The target is a DUF1694 domain-containing protein, shown here as a sequence that may be one domain of it: MTDINKVIMEKAQGGVKLNPDEQRRFLGTFEERVLASCSIEQANSSLIRSHFKEMLNSIMKNCQPVIVKISPEVESSNQIFYLKTSKELGCEATIVSSDYQASPFGLIVHSDHLVQVDDKDMSQQFASLLQPAEKPVKEKRSLWKKWFG

The starting design is a 66-residue minibinder: SNFPFPSEKLKRVVLRILRELGKSEKDIEYLLKADDKGIYALVLKDGAAFFIYKDGSVEQVEPAQQ

The predicted pose of the binder on its target:
């Protein structure tokens, strides 16, 4: 109820923001500008994190500019990791405000123009890179669990 | 050497953090803009990390473990 009244008042003031629900979903950008994306859960995973630098390098070879948007719902240490890694590669990056906390995306890698990418999901777009040739440290977790319970 | 700070307010906050830790500007690895509302991330060479908010408040962030 209250949210519906707020939307009506914004429209009555003579301005309709272009695609505001789309911008909330895509961390301030539009779907047609997205080069790659992943969920909040994926952004917090070791799989995406450990390959992020390589994925971002690959994207940057084929498109410029490349901009990284990081959800405030991603764990804070991972937010810093993605921000730091993006800046190391010369890529613009920001952690977006809590206005975007309802978005399902943890990371949005995008440009400032229309792009043609068939599959924007990082786990599918980079499936060959993410093939498990390396094991996560599950044996260390097992030993840790055994040691402490 | 002089680290280029975006503002005097941010400089004062960062230097206060460094002083409390017994560190100097040489220990700064990154000082990165974290969002468009003026939030910054301070990352030190030893892995310590902090969010610095527009009002000058500071939140220490746990280092990533992977």
């Amino acid at each position: 109820m209250t949210d519906i009244n707020k939307v009506i008042m914004e429209k009555a003031q003579g301005g309709v923001k272009l695609n505001p629900d789309e911008q909330r979903r895509f961390l301030g950008t539009f779907e047609e500008r997205v080069l790659a994306s992943c969920s909040i859960e994926q952004a917090n995973s070791s799989l995406i994190r450990s390959h992020f630098k390589e994925m971002l390098n690959s994207i940057m070879k084929n498109c410029q500019p490349v901009i990284v948007k990081i959800s405030p719902e991603v764990e804070s240490s991972n937010q810093i990791f993605y921000l730091k890694t993006s800046k190391e590669l010369g890529c613009e990056a920001t952690i977006v405000s809590s206005d975007y906390q309802a978005s399902p995306f943890g990371l949005i890698v995008h440009s400032d123009h229309l792009v043609q990418v068939d599959d924007k999901d990082m786990s599918q777009q980079f499936a060959s890179l993410l093939q498990p040739a390396e094991k996560p440290v599950k044996e260390k977790r097992s030993l840790w669990k055994k040691w402490f319970g | 050497s002089n680290f280029p700070f975006p503002s005097e307010k941010l400089k004062r906050v960062v230097l206060r953090i460094l002083r409390e830790l017994g560190k100097s500007e040489k220990d700064i690895e990154y000082l990165l803009k974290a969002d468009d509302k003026g939030i910054y991330a301070l990352v030190l060479k030893d892995g310590a990390a902090f969010f610095i908010y527009k009002d000058g408040s500071v939140e220490q962030v746990e280092p990533a473990q992977q």

The site spans the target's helical stretch from S76 to E88, a strand from A93 to I95, and nearby R49 and S97. All structures and binding effects described here come from computer prediction, not from experiments.

## Round 1: F51V

F51V, in the binder's third strand, is predicted to weaken binding. It trades a large aromatic ring for a small branched side chain. Neither the starting design nor this variant has a reliable position on the target, so contacts cannot explain the difference.

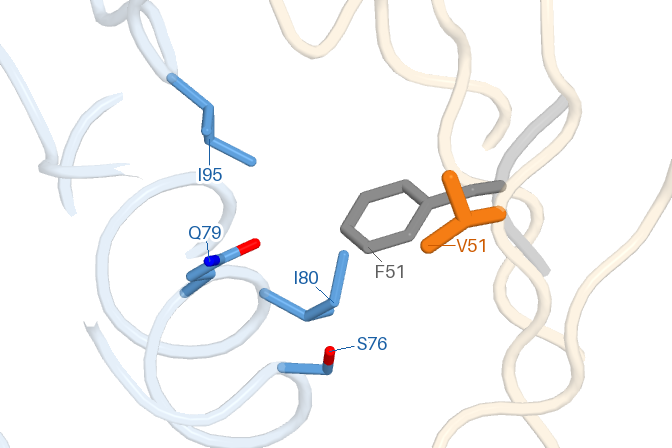
F51V near target S76, Q79, I80 and I95, with the old side chain in gray, the new one in orange and target residues in blue. The close-ups each come from a single predicted structure, whose polar contacts are dashed; a bond that most other predictions lack is treated as absent in the text.

## Round 2: F51L

F51L also gives a poorer predicted binder. Leucine keeps more hydrophobic bulk than valine, but the complex remains uncertain. Both results hint that the ring is useful.

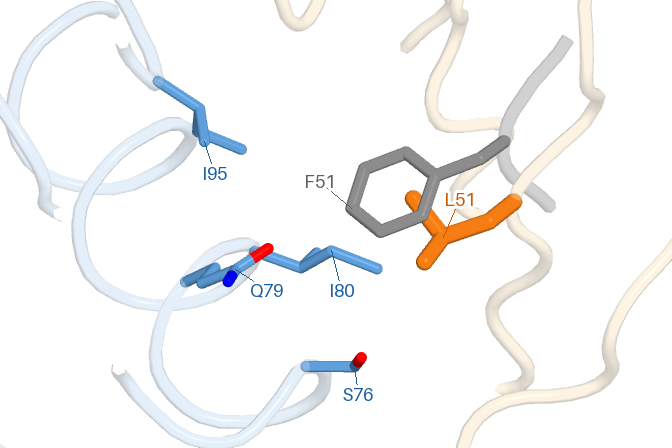
F51L with target S76, Q79, I80 and I95.

## Round 3: V61M

V61M, in a loop near the binder's C-terminus, weakens predicted binding. Methionine is longer and more flexible than valine, but there are still no dependable contacts to interpret. The starting design remains the running best.

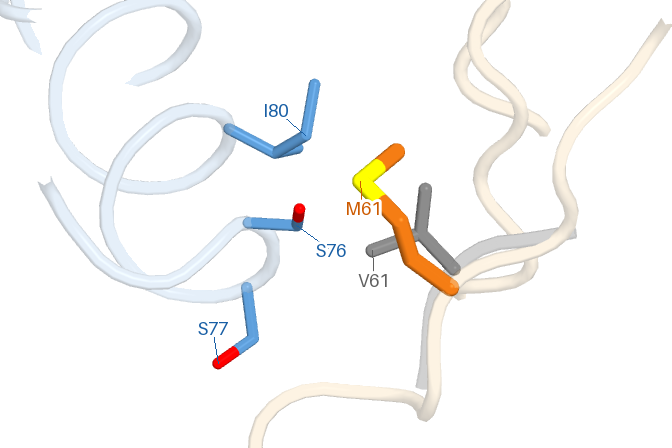
V61M with target S76, S77 and I80.

## Round 4: V43I

V43I, in the second strand, makes a far better predicted binder. The design now settles into a definite position, with I43 resting against the target's I80 and K84. The extra carbon probably helps it reach I80 and the hydrocarbon stem of the lysine. This becomes the running best.

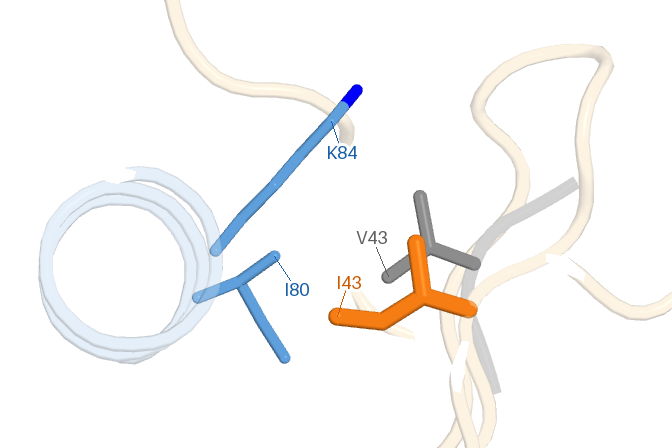
V43I with target I80 and K84.

## Round 5: Y30Q and E59L

Together, Y30Q and E59L are predicted to weaken binding sharply. In the running best, first-strand Y30 lies across the target's K84, K87 and E88, while fourth-strand E59 only grazes S76. The variant has no reliable placement. Losing tyrosine's broad face is a plausible cause, though neither mutation is tested alone.

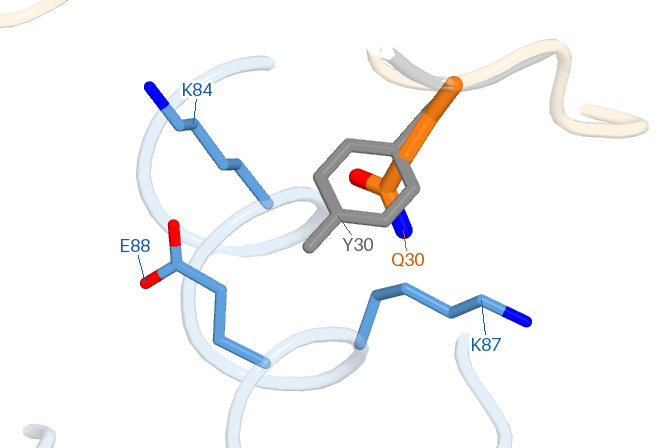
Y30Q laid onto the earlier design's pose, with target K84, K87 and E88.

## Round 6: A34F and K37R

The loop mutations A34F and K37R yield a much poorer predicted binder. Beforehand, A34 hydrogen-bonds through its backbone to the target's T94 and I95 and nestles against I95, while K37 touches S97 and forms a salt bridge with D99. Afterward, the complex is uncertain. Arginine keeps the charge, so the bulky ring is the likelier culprit, but this is unproven.

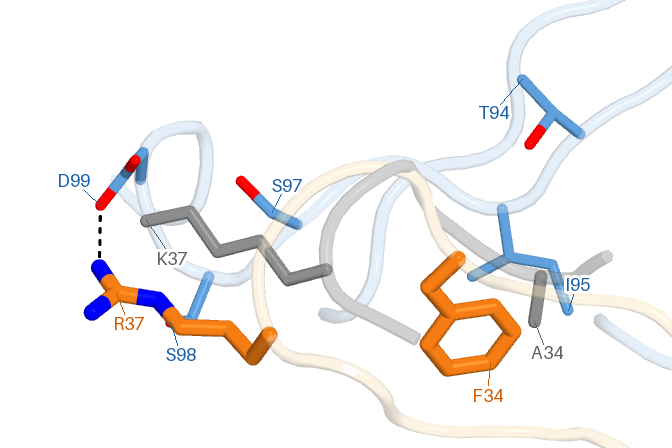
A34F and K37R with target T94, I95, S97, S98 and D99.

## Round 7: K33P and A64S

K33P and A64S leave predicted binding about the same. First-strand position 33 swaps light contact with the target's A93 and T94 for a brush with L83. Loop position 64 trades packing against S77 for a hydrogen bond to R49, while the binder's A34 loses its bond to T94. Gains and losses may cancel, and the pair is not kept.

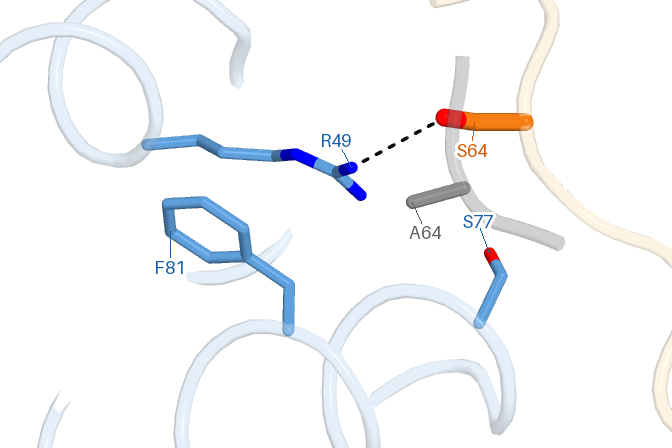
A64S with target R49, S77 and F81.

## Round 8: V61W

With V61W, predicted binding is much weaker. Valine sits against the target's S76, S77 and I80, whereas the tryptophan variant cannot be placed with confidence. The double ring probably needs more room than this end of the helix offers.

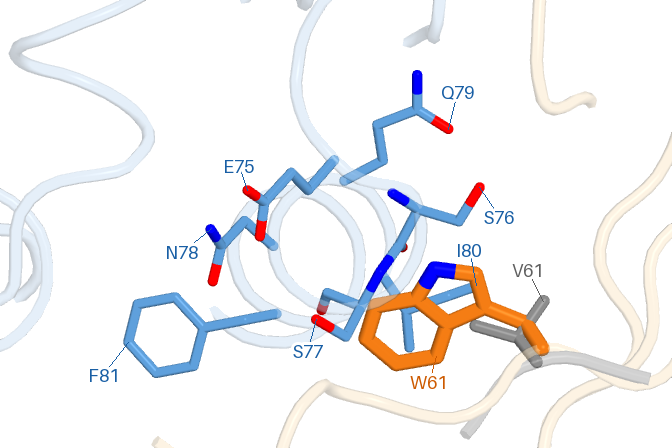
V61W laid onto the earlier design's pose, with target residues E75 through F81.

## Round 9: E29F and A34N

Combining E29F with A34N greatly weakens predicted binding. First-strand E29 forms a salt bridge with the target's K84, although it also sits near the like-charged E88. Phenylalanine removes that charge, while asparagine adds polar bulk beside I95. Either could explain why the binder loses its defined position.

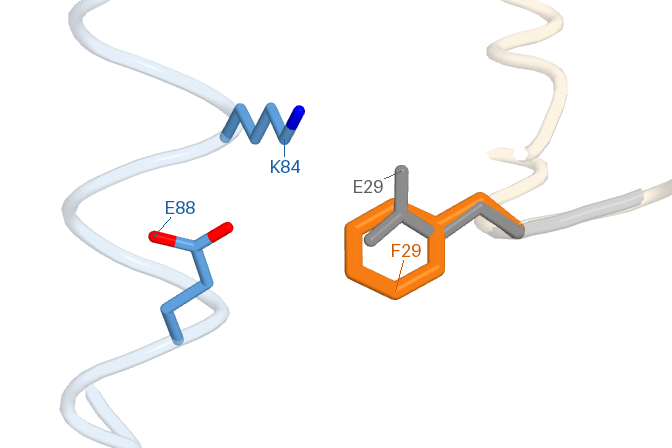
E29F laid onto the earlier design's pose, with target K84 and E88.

## Round 10: A34I

A34I alone makes a far poorer predicted binder, with no dependable complex. Alanine's backbone bonds to the target's T94 and I95 hold it close to that strand. Isoleucine branches right next to the backbone and may obstruct this approach, even though it is hydrophobic like I95.

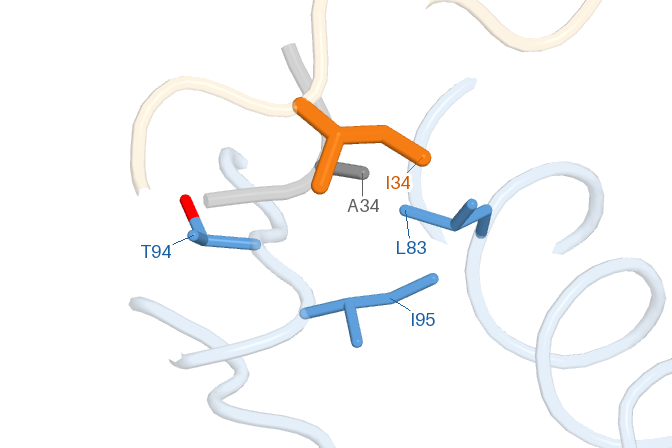
A34I with target L83, T94 and I95.

## Round 11: V61M

V61M, now on the design carrying I43, is predicted to weaken binding substantially. Valine's fit against the target's S76, S77 and I80 gives way to an uncertain complex. As with tryptophan, the longer side chain seems ill suited to this spot.

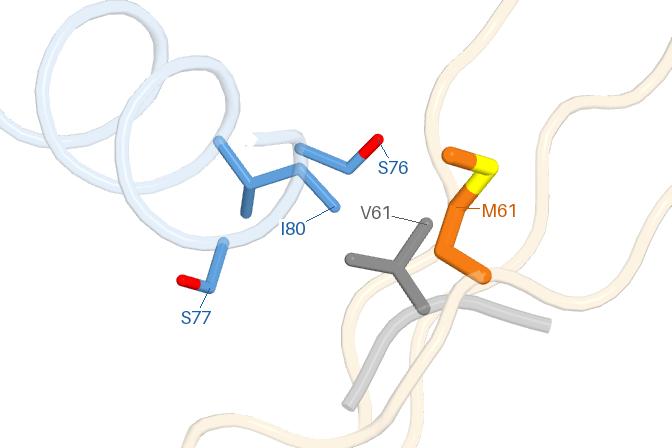
V61M with target S76, S77 and I80.

## Round 12: E29K and Y30W

E29K with Y30W gives a much poorer predicted binder, again without a trustworthy placement. Lysine could attract the target's E88 but would repel K84, the former salt bridge partner. Tryptophan enlarges the ring lying over K84, K87 and E88 and lacks tyrosine's hydroxyl. Their effects cannot be separated.

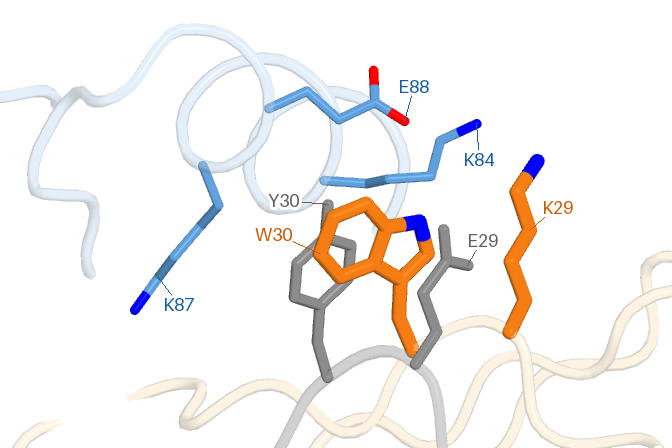
Y30W and E29K with target K84, K87 and E88.

## Round 13: A34Q and F51K

A34Q and F51K weaken predicted binding. The binder stays docked, and Q34 both touches the target's I95 and hydrogen-bonds to its backbone, so a longer side chain can fit here. Alanine's backbone bonds disappear, however, and the binder's Y30 leaves K84.

F51 had covered the target's S76, Q79, I80 and I95, whereas K51 hydrogen-bonds to S76 and Q79. The new polar contacts apparently fail to repay the lost packing and backbone bonds.

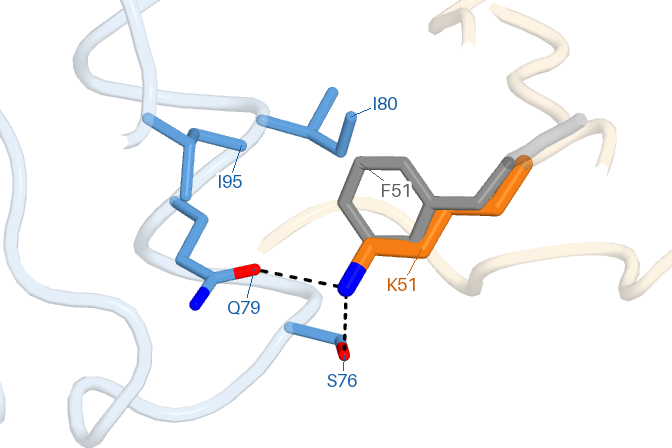
F51K with target S76, Q79, I80 and I95.

## Round 14: A34L and I43V

Pairing A34L with I43V produces a far poorer predicted binder, and the complex becomes uncertain. Leucine adds bulk beside the target's I95, while valine shortens the side chain that meets I80 and K84. Undoing round 4 could be enough to explain this, so little can be concluded about leucine.

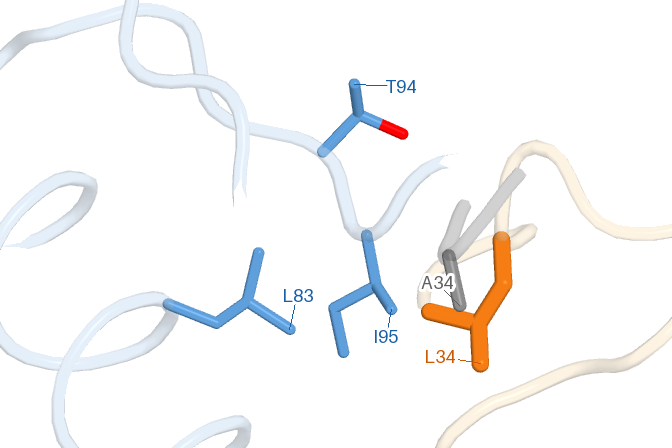
A34L with target L83, T94 and I95.

## Round 15: A49E

A49E, in the third strand, is predicted to strengthen binding. Glutamate preserves alanine's contact with the target's I80 and adds a hydrogen bond to S77, which suits a side chain with a nonpolar stem and a polar tip.

The wider interface shifts too, and may share the credit. The binder's L32 meets K84, A41 meets I80, and the K33 backbone bonds to K87. Meanwhile, E29 leaves both K84 and E88, and A34 loses its bond to T94. This is the new running best.

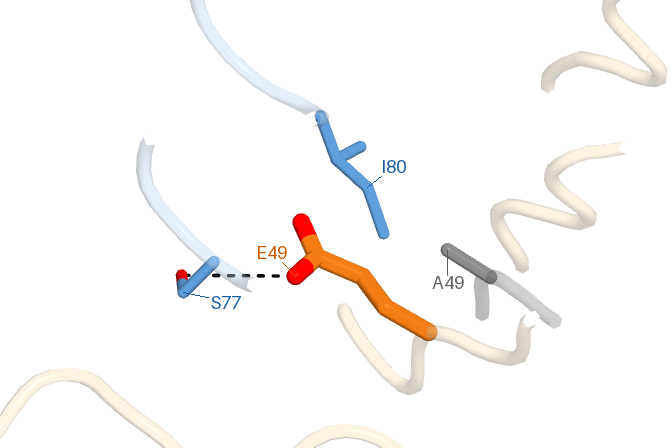
A49E with target S77 and I80.

## Round 16: D35N and A41V

D35N plus A41V makes a better predicted binder. In the loop, D35 only skimmed the target's T94 and I95, but asparagine, which can donate a hydrogen bond, engages the I95 backbone. In the second strand, valine extends alanine's contact with I80 to include L83. The binder's A34 also settles against I95. Either mutation could drive the gain, and both join the running best.

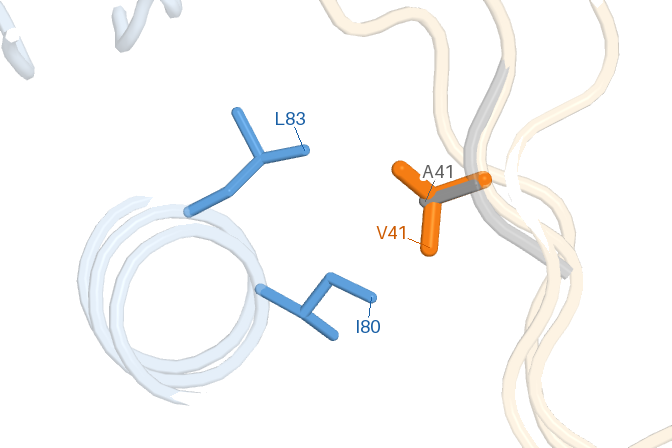
A41V with target I80 and L83.

## Round 17: V61E

V61E is predicted to weaken binding severely. Glutamate still touches the target's S76 and I80 but loses valine's contact with S77. Its charge beside hydrophobic I80 may be costly, and like methionine and tryptophan, it is longer than valine.

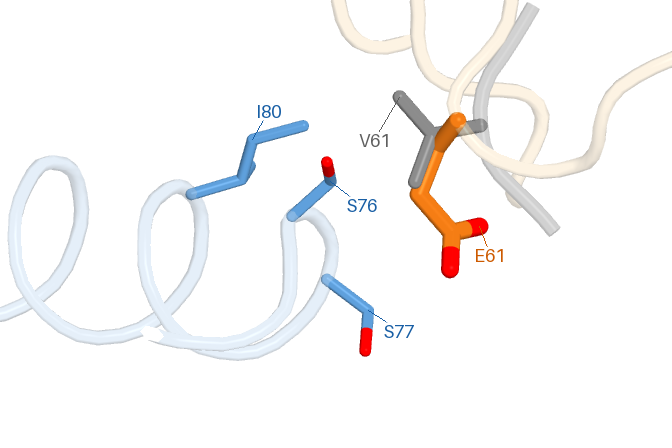
V61E with target S76, S77 and I80.

## Round 18: K33F

K33F leaves a much poorer predicted binder with no settled position. K33 bonds to the target's K87 through its backbone, which phenylalanine could in principle do too. The contacts do not explain this drop.

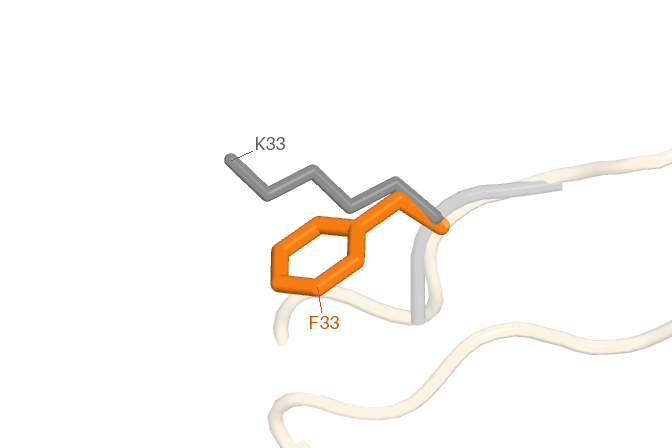
K33F laid onto the earlier design's pose, with no target residue close enough to draw.

## Round 19: I39R and E62P

With I39R and E62P, predicted binding is essentially unchanged. Second-strand I39 has no consistent target contact, and arginine only brushes the target's Q79 and I95. Loop position 62 grazes S77 before and after. The binder's A34 loses its packing against I95, and N35 loses its hydrogen bond there. The pair is not kept.

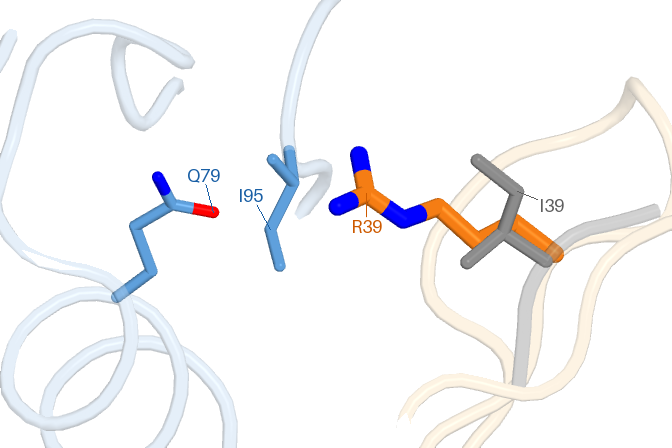
I39R with target Q79 and I95.

## What this target wants

The best design overall comes from round 16 and carries D35N, A41V, V43I and A49E: SNFPFPSEKLKRVVLRILRELGKSEKDIEYLLKANDKGIYVLILKDGAEFFIYKDGSVEQVEPAQQ

It is a far better predicted binder than the start, with a confidently modelled interface.

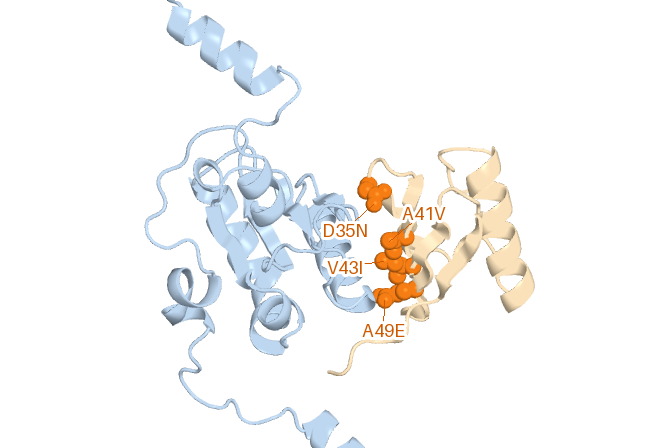
The final complex, with the target in pale blue, the binder in pale orange and side chains that differ from the start as orange spheres.

The predictions favor a well-fitted, mostly hydrophobic surface around the target's I80, supplied by the binder's V41, I43, F51 and V61. Position 43 prefers isoleucine to valine, position 51 does best with its aromatic ring, and position 61 with compact valine. Glutamate is favored over alanine at 49, although the final model retains only its contact with I80, without the hydrogen bond to S77.

Farther along the target's helix, the binder's L32 covers L83, K84 and K87, while Y30 lies against K84 and E88 and hydrogen-bonds to E88. Backbone bonds add to the interface: the binder's K33 meets K87, and small A34 and polar N35 engage the main chain of I95. The binder's K37 rests against S97.

The predictions argue against longer side chains at binder position 61, smaller aliphatic ones at 51, phenylalanine at 33 and isoleucine at 34. Other replacements at 34, and those at 29 and 30, also fare badly, but only in pairs, so that evidence is less direct.